Engineer: The target is a plasmid stabilization system protein from Halobacteria: MPSSDDWTWAFTSQAADQFENLDAHVQDRIVSKLDEVVGSEWRDPDDFLEPLTGGPFSKLRVGQYRLACVLDRESSVLEVHRIEHRSGAYTADD

The starting binder is a nanobody: EVQLVESGGGLVQPGGSLTLSCAASGFTFSISFMAWYRQAPGKKRELVAGVLVSGLTKYMDSVKGRFTISRDNAKNSVYLQMNSLRAEDTAVYYCAALDPKRVWSREFYWGQGTLVTVSS

Co-folded model of the target and the binder:
Amino acid sequence: MPSSDDWTWAFTSQAADQFENLDAHVQDRIVSKLDEVVGSEWRDPDDFLEPLTGGPFSKLRVGQYRLACVLDRESSVLEVHRIEHRSGAYTADD
Amino acid sequence: EVQLVESGGGLVQPGGSLTLSCAASGFTFSISFMAWYRQAPGKKRELVAGVLVSGLTKYMDSVKGRFTISRDNAKNSVYLQMNSLRAEDTAVYYCAALDPKRVWSREFYWGQGTLVTVSS
């Protein structure tokens, strides 16, 4: 029986590109939040996430940004698939 | 225009196997969440299996160990191998795609569906 839920987090290639384009202090806030989610002794990572109905994604809020995430419970990885500014999300995805 | 074309449905005996295929075009397949949903008469549509761009798969509890989803990005195709079929698996099966940019609006693309009937 696995005795540890050693969660980690990882970016997809798209999320990594989005992350690299952010200001450094926004990057620091996102990393700090991700580290909190995967490192919390008292809370399952799922407790930080808001499910998006109809699919596998959940939302994690970090300041003015939102991250689309998926939990891989078999590998104990929080996968980050998209990073988006909350206000800028309505540019119609053109 | 986006097209998702399912094939492989049919009539099969309990305990049998089927492979569903979905050929996709008109969107960026390699970065999309690809999935199979099903809808039985009188029931709501439900996610059966999904595969993310990372390769991570998700399954509804009742199909774990019996169904396997896979994708082939070179062929723009997604597959559902269904083994140990049961009467309760009878449904119309739909191929679905979600572009990551549309995750917040949940605007899926849908195929027309392929019927799977499990009956003696």

Where do they meet?

Analyst: All the structures and binding effects here are computed predictions, not measurements. Numbering runs sequentially along each chain, without an antibody scheme.

The site spans several target strands and the loop from L52 to F57. Binder F33, L52, L98 and V103 gather around target F57, while binder Y37, R106 and F108 meet the loop at T53 and G54. In CDR2, S54, L56 and K58 face target L71, D72 and E79. In CDR3, W104 lies among target L52, K59, R66, L67, A68 and E84.

Engineer: What does L56N do in CDR2?

Analyst: It ranks far worse than the start. Binder L56 rests against target D72 and E79, and with asparagine there is no reliable model of the complex. Although those neighbors are acidic, leucine may suit them by covering the carbon portions of their side chains.

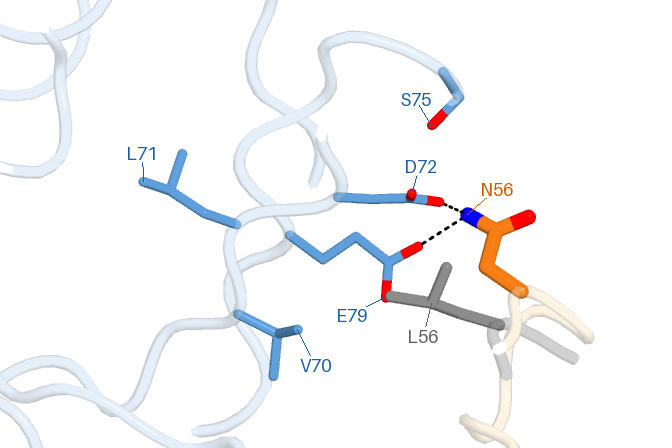
L56N is shown with the old side chain in gray, the new one in orange, and target residues including D72 and E79 in blue. Here and below, any dashes link polar atoms that lie close in one sampled model; the text counts only contacts that most of the models share.

Engineer: And W104M, in CDR3?

Analyst: Predicted affinity falls sharply. The tryptophan packs between target L52, K59 and the R66 to A68 stretch, and donates a hydrogen bond to target E84. Methionine offers neither the broad ring nor that donor, which may be why the variant cannot be placed with confidence.

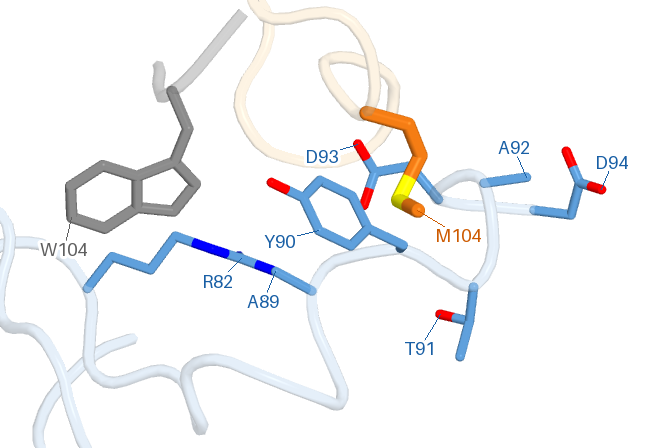
W104M is laid onto the earlier design's pose, near target R82, Y90 and D93.

Engineer: How about V53A/W104D?

Analyst: The pair ranks worse. Binder V53, in CDR2, only grazes target T12 and H81, whereas W104 is extensively engaged. Losing the ring is the likelier cause, but the variant's pose is uncertain and this trial alone cannot separate the substitutions.

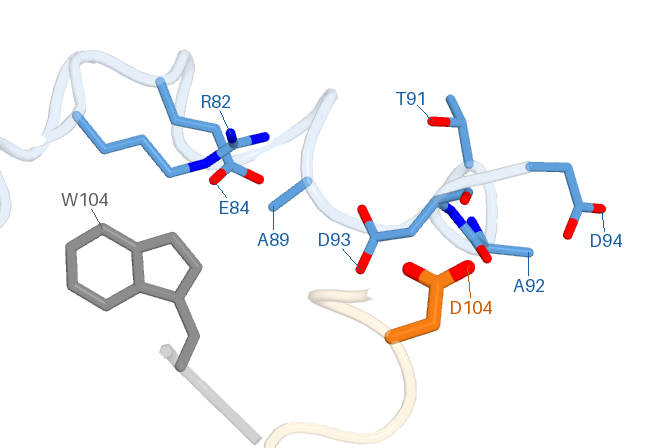
W104D from this pair is overlaid on the earlier pose, beside target R82, E84 and D93.

Engineer: What about W104D alone?

Analyst: It is computed to be strongly unfavorable. Aspartate would remove the ring's packing and bring a negative charge near target E84. The milder loss with V53A hints that alanine softens the damage, but neither variant has a dependable pose to explain how.

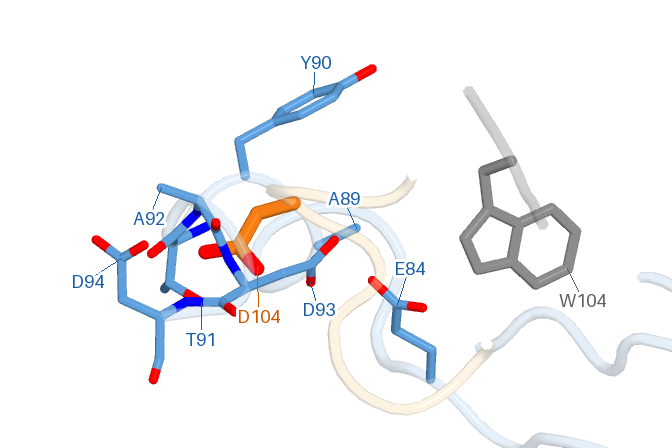
W104D alone is superimposed on the earlier pose, with target E84, Y90 and D93.

Engineer: Then the opposite charge, W104R?

Analyst: That also ranks far worse, so the start remains the current lead. Arginine could in principle pair with target E84, but target K59 and R66 flank the same spot and may repel it. No convincing bound arrangement emerges, and losses with both charges suggest that packing matters more.

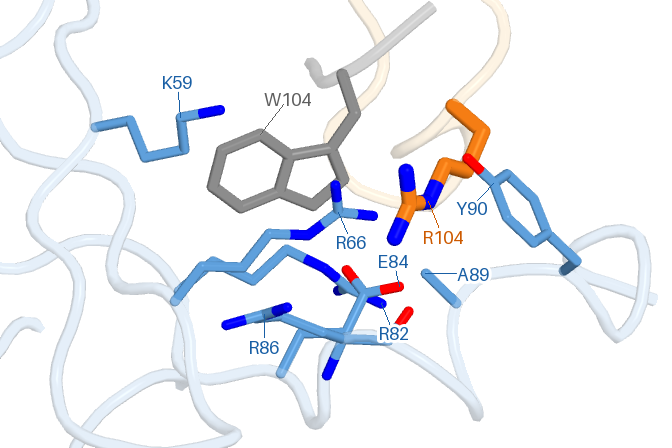
W104R is placed on the earlier pose among target K59, R66 and E84.

Engineer: What happens with P100E, also in CDR3?

Analyst: It is predicted to improve binding, and becomes the current lead. Proline only brushes target Q14 and R82. Glutamate lies against target F57 and H81 and hydrogen-bonds to the histidine, so the gain plausibly comes from a longer side chain whose stem packs while its tip accepts a hydrogen bond.

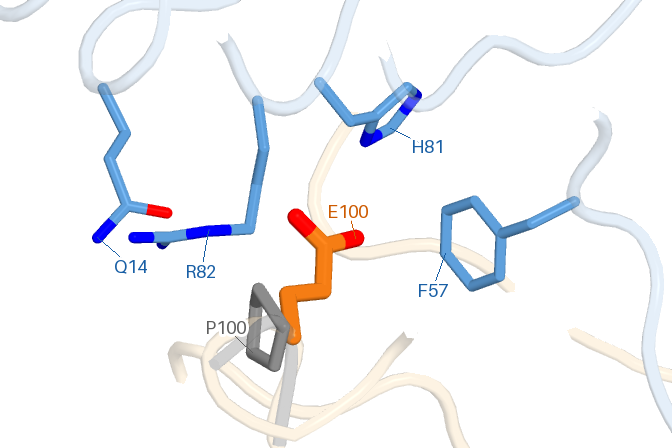
P100E is shown with target Q14, F57, H81 and R82.

Engineer: From there, what does L56N/E100Q give?

Analyst: Predicted affinity falls steeply. The substitutions alter both the leucine against target D72 and E79 and the glutamate at target H81, and the binder's placement becomes unclear. L56N was already very costly alone, so this says little about glutamine.

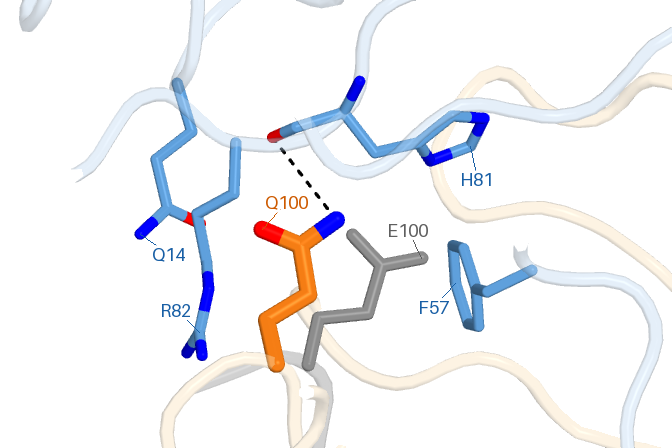
E100Q appears beside target Q14, F57, H81 and R82.

Engineer: How does K58H fare in CDR2?

Analyst: It ranks worse than the current lead. Lysine donates a hydrogen bond to the backbone of target L71, while histidine settles against target P56 instead. The shorter side chain probably cannot reach that backbone, and its new packing seems not to compensate.

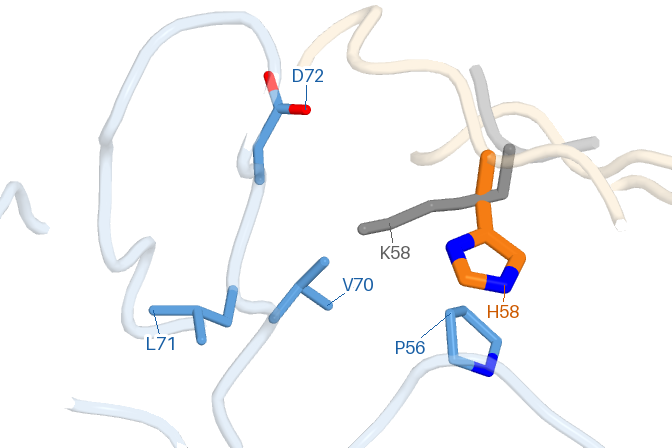
K58H is drawn with target P56, V70, L71 and D72.

Engineer: And W104Q?

Analyst: It is predicted to impair binding severely. Glutamine could donate a hydrogen bond to target E84 as tryptophan does, yet it yields no trustworthy pose. A donor apparently cannot replace the ring's packing against target L52, K59 and R66.

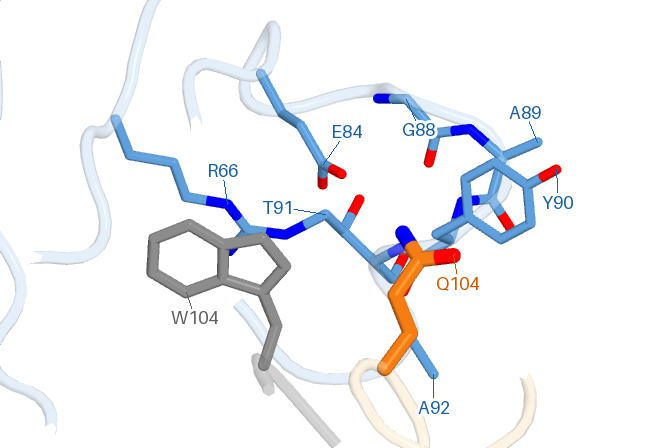
W104Q is laid over the earlier pose, near target R66, E84 and Y90.

Engineer: What of L56D/F108M, which changes both CDR2 and CDR3?

Analyst: The combination is computed to be highly unfavorable. Aspartate would put an acid beside target D72 and E79, and methionine replaces the ring resting on target G54. Charge repulsion is a reasonable guess, but the complex is too uncertain to show it, and neither substitution is isolated.

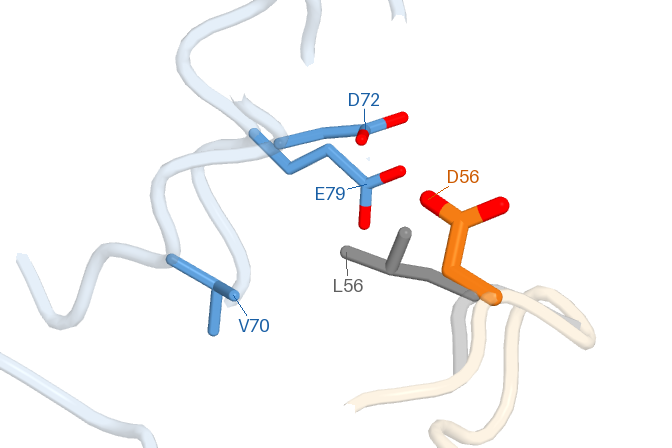
L56D is overlaid on the earlier pose, facing target V70, D72 and E79.

Engineer: What does W104L do?

Analyst: It ranks far worse. The tryptophan's packing and its bond to target E84 give way to a poorly defined complex. Leucine, like methionine, is hydrophobic, so that property alone seems insufficient. A broad, flat surface may be what this patch needs.

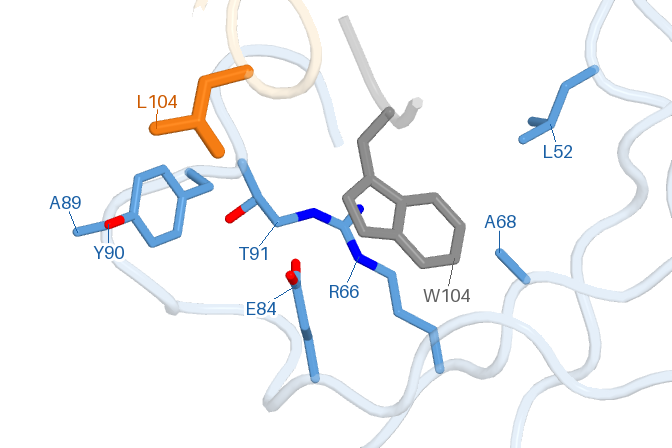
W104L is set on the earlier pose among target L52, R66, A68 and E84.

Engineer: And K58N?

Analyst: Predicted affinity falls a long way, leaving the P100E design as the current lead. Asparagine can donate hydrogen bonds but is probably too short to reach the backbone of target L71 as lysine does. Its own contacts cannot be modelled reliably.

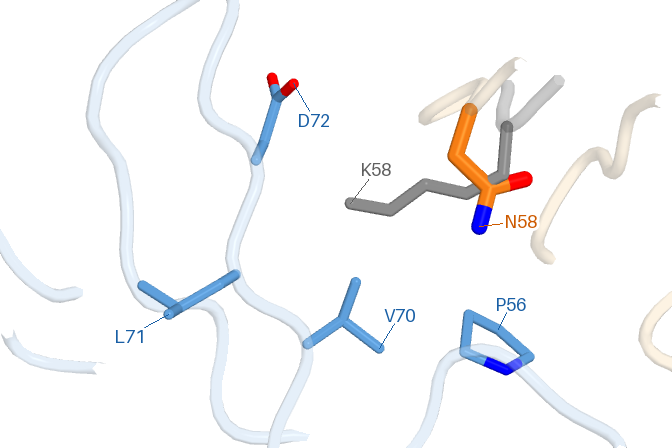
K58N is shown near target P56, V70, L71 and D72.

Engineer: What about reversing a CDR3 charge with R106E?

Analyst: That is computed to be favorable, and the current lead now carries P100E/R106E. In the previous lead, arginine only packs against target L52. Glutamate keeps that contact, adds packing on target T53, and hydrogen-bonds to both its backbone and its side chain. Elsewhere, binder K58 gains a salt bridge with target D72. A carboxylate can accept bonds from a backbone amide and a hydroxyl, which may explain its fit here.

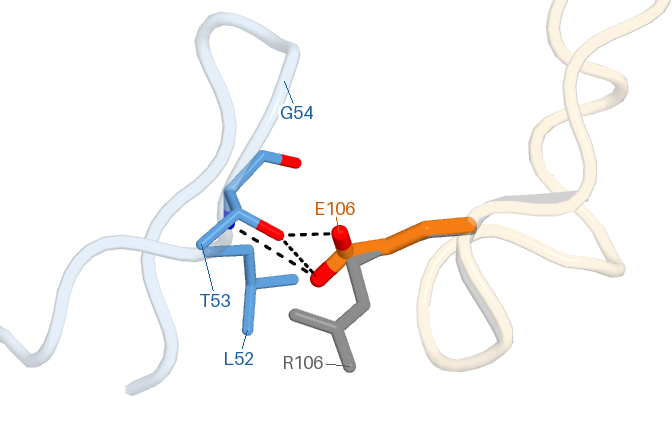
R106E is drawn beside target L52, T53 and G54.

Engineer: And a charge reversal in CDR2, K58D?

Analyst: It is predicted to impair binding greatly. Aspartate makes no lasting target contact, giving up both the bond to the L71 backbone and the salt bridge with D72. A salt bridge between binder framework residue K64 and target E74 also disappears. This acidic edge appears to favor a long, positive side chain.

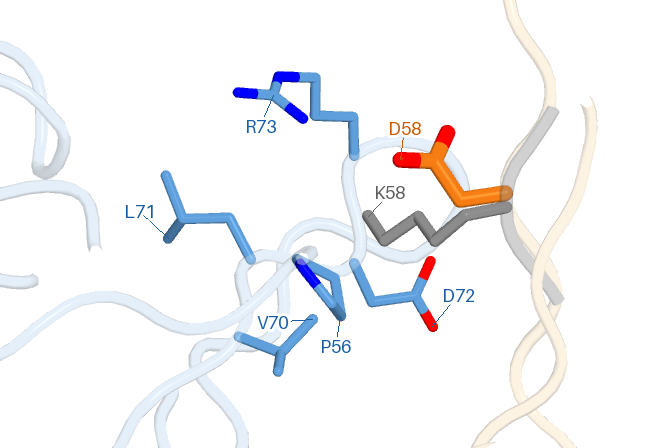
K58D appears with target P56, L71, D72 and R73.

Engineer: How does T57K/W104F compare?

Analyst: It ranks about the same, so the current lead stays. Binder position 57, in CDR2, has no persistent target contact with either residue. Phenylalanine keeps the tryptophan's packing partners and touches target E84 without a hydrogen bond, while the salt bridges from binder K58 and K64 are lost. An aromatic ring seems to supply most of what position 104 needs, though T57K could contribute indirectly.

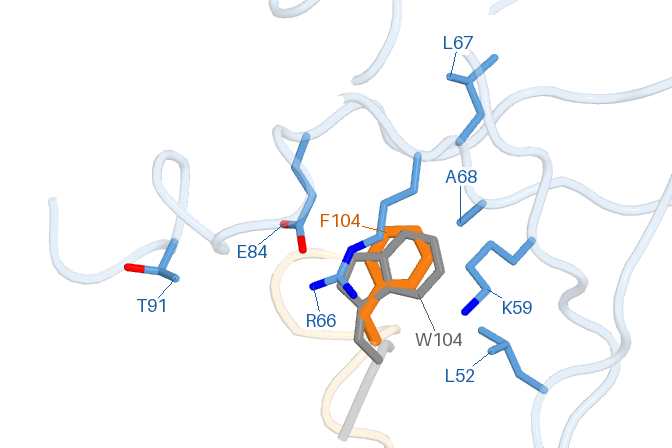
W104F is shown among target L52, K59, R66, A68 and E84.

Engineer: What comes of L56F/F108K?

Analyst: Predicted affinity falls heavily. Binder F56 contacts target V70 and D72 but leaves E79, and binder K108 only skims target T53 and G54. Binder K58 also loses its hydrogen bond and salt bridge, and E100 comes off target F57. The bulkier ring may displace CDR2, but either substitution could be responsible.

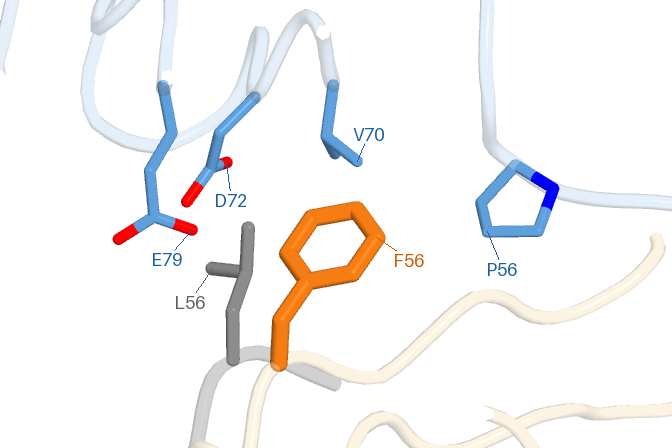
L56F is drawn with target P56, V70, D72 and E79.

Engineer: And I31A/F108Y?

Analyst: This pair ranks better, and both substitutions join the current lead. Binder position 31, in CDR1, has no stable target contact before or after. At 108, packing against target G54 gives way to glancing contact with G54, G55 and P56. These contacts do not explain the gain, and neither substitution can be credited alone.

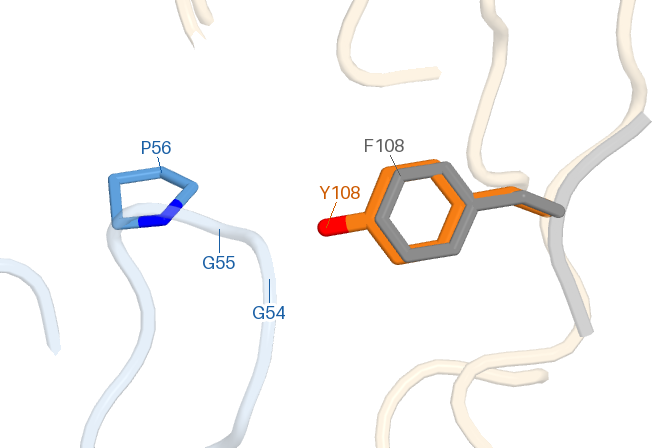
F108Y is shown alongside target G54, G55 and P56.

Engineer: What does V103I/W104F do in CDR3?

Analyst: Predicted affinity is essentially unchanged, and the pair is not kept. Isoleucine meets target F57 and A68 just as valine does. Phenylalanine retains most of the ring contacts, losing target L52 and the E84 hydrogen bond but packing against R82 and E84. Binder E100 gains target Q14 while losing its F57 contact and H81 bond, and binder K64 loses its salt bridge. Phenylalanine again looks tolerable, though again with a second substitution present.

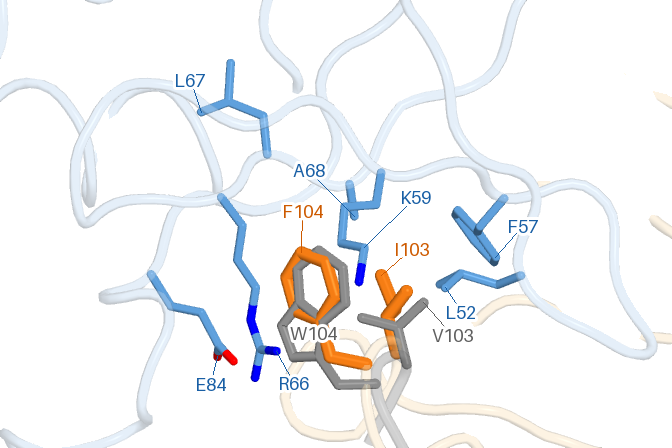
V103I and W104F appear with target F57, K59, R66, A68 and E84.

Engineer: Which design is best overall?

Analyst: The one carrying I31A/P100E/R106E/F108Y, which ranks far better than the start and has a confidently predicted interface. Its sequence is: EVQLVESGGGLVQPGGSLTLSCAASGFTFSASFMAWYRQAPGKKRELVAGVLVSGLTKYMDSVKGRFTISRDNAKNSVYLQMNSLRAEDTAVYYCAALDEKRVWSEEYYWGQGTLVTVSS

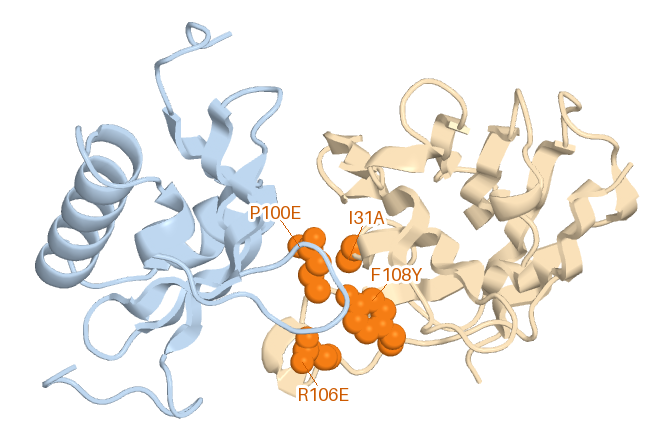
The whole final complex shows the target in pale blue and the binder in pale orange, with side chains that differ from the start as orange spheres.

Engineer: So what does this target want from a binder?

Analyst: The predictions favor an aromatic ring at binder 104, against target K59 and R66 to A68. Tryptophan serves, and phenylalanine holds level in the pairs tried. In CDR2 they favor leucine at 56, over target D72 and E79, and lysine at 58, reaching target D72 and the L71 backbone. In CDR3, glutamate is preferred over proline at 100 and arginine at 106, forming hydrogen bonds to target H81 and T53 respectively. Binder A31 and Y108 are supported only as a pair.

The modelled interface also keeps binder F33, L52, L98 and V103 as a hydrophobic cluster around target F57, with polar links from binder Y37, S54 and K64 to target G54, E79 and E74, though no trial isolates their contributions.

The predictions argue against the nonaromatic replacements tried at 104, asparagine at 56, and histidine, asparagine or aspartate at 58, as well as L56D/F108M and L56F/F108K. Overall, they favor preserving the aromatic and hydrophobic packing and surrounding it with polar side chains long enough to reach their partners.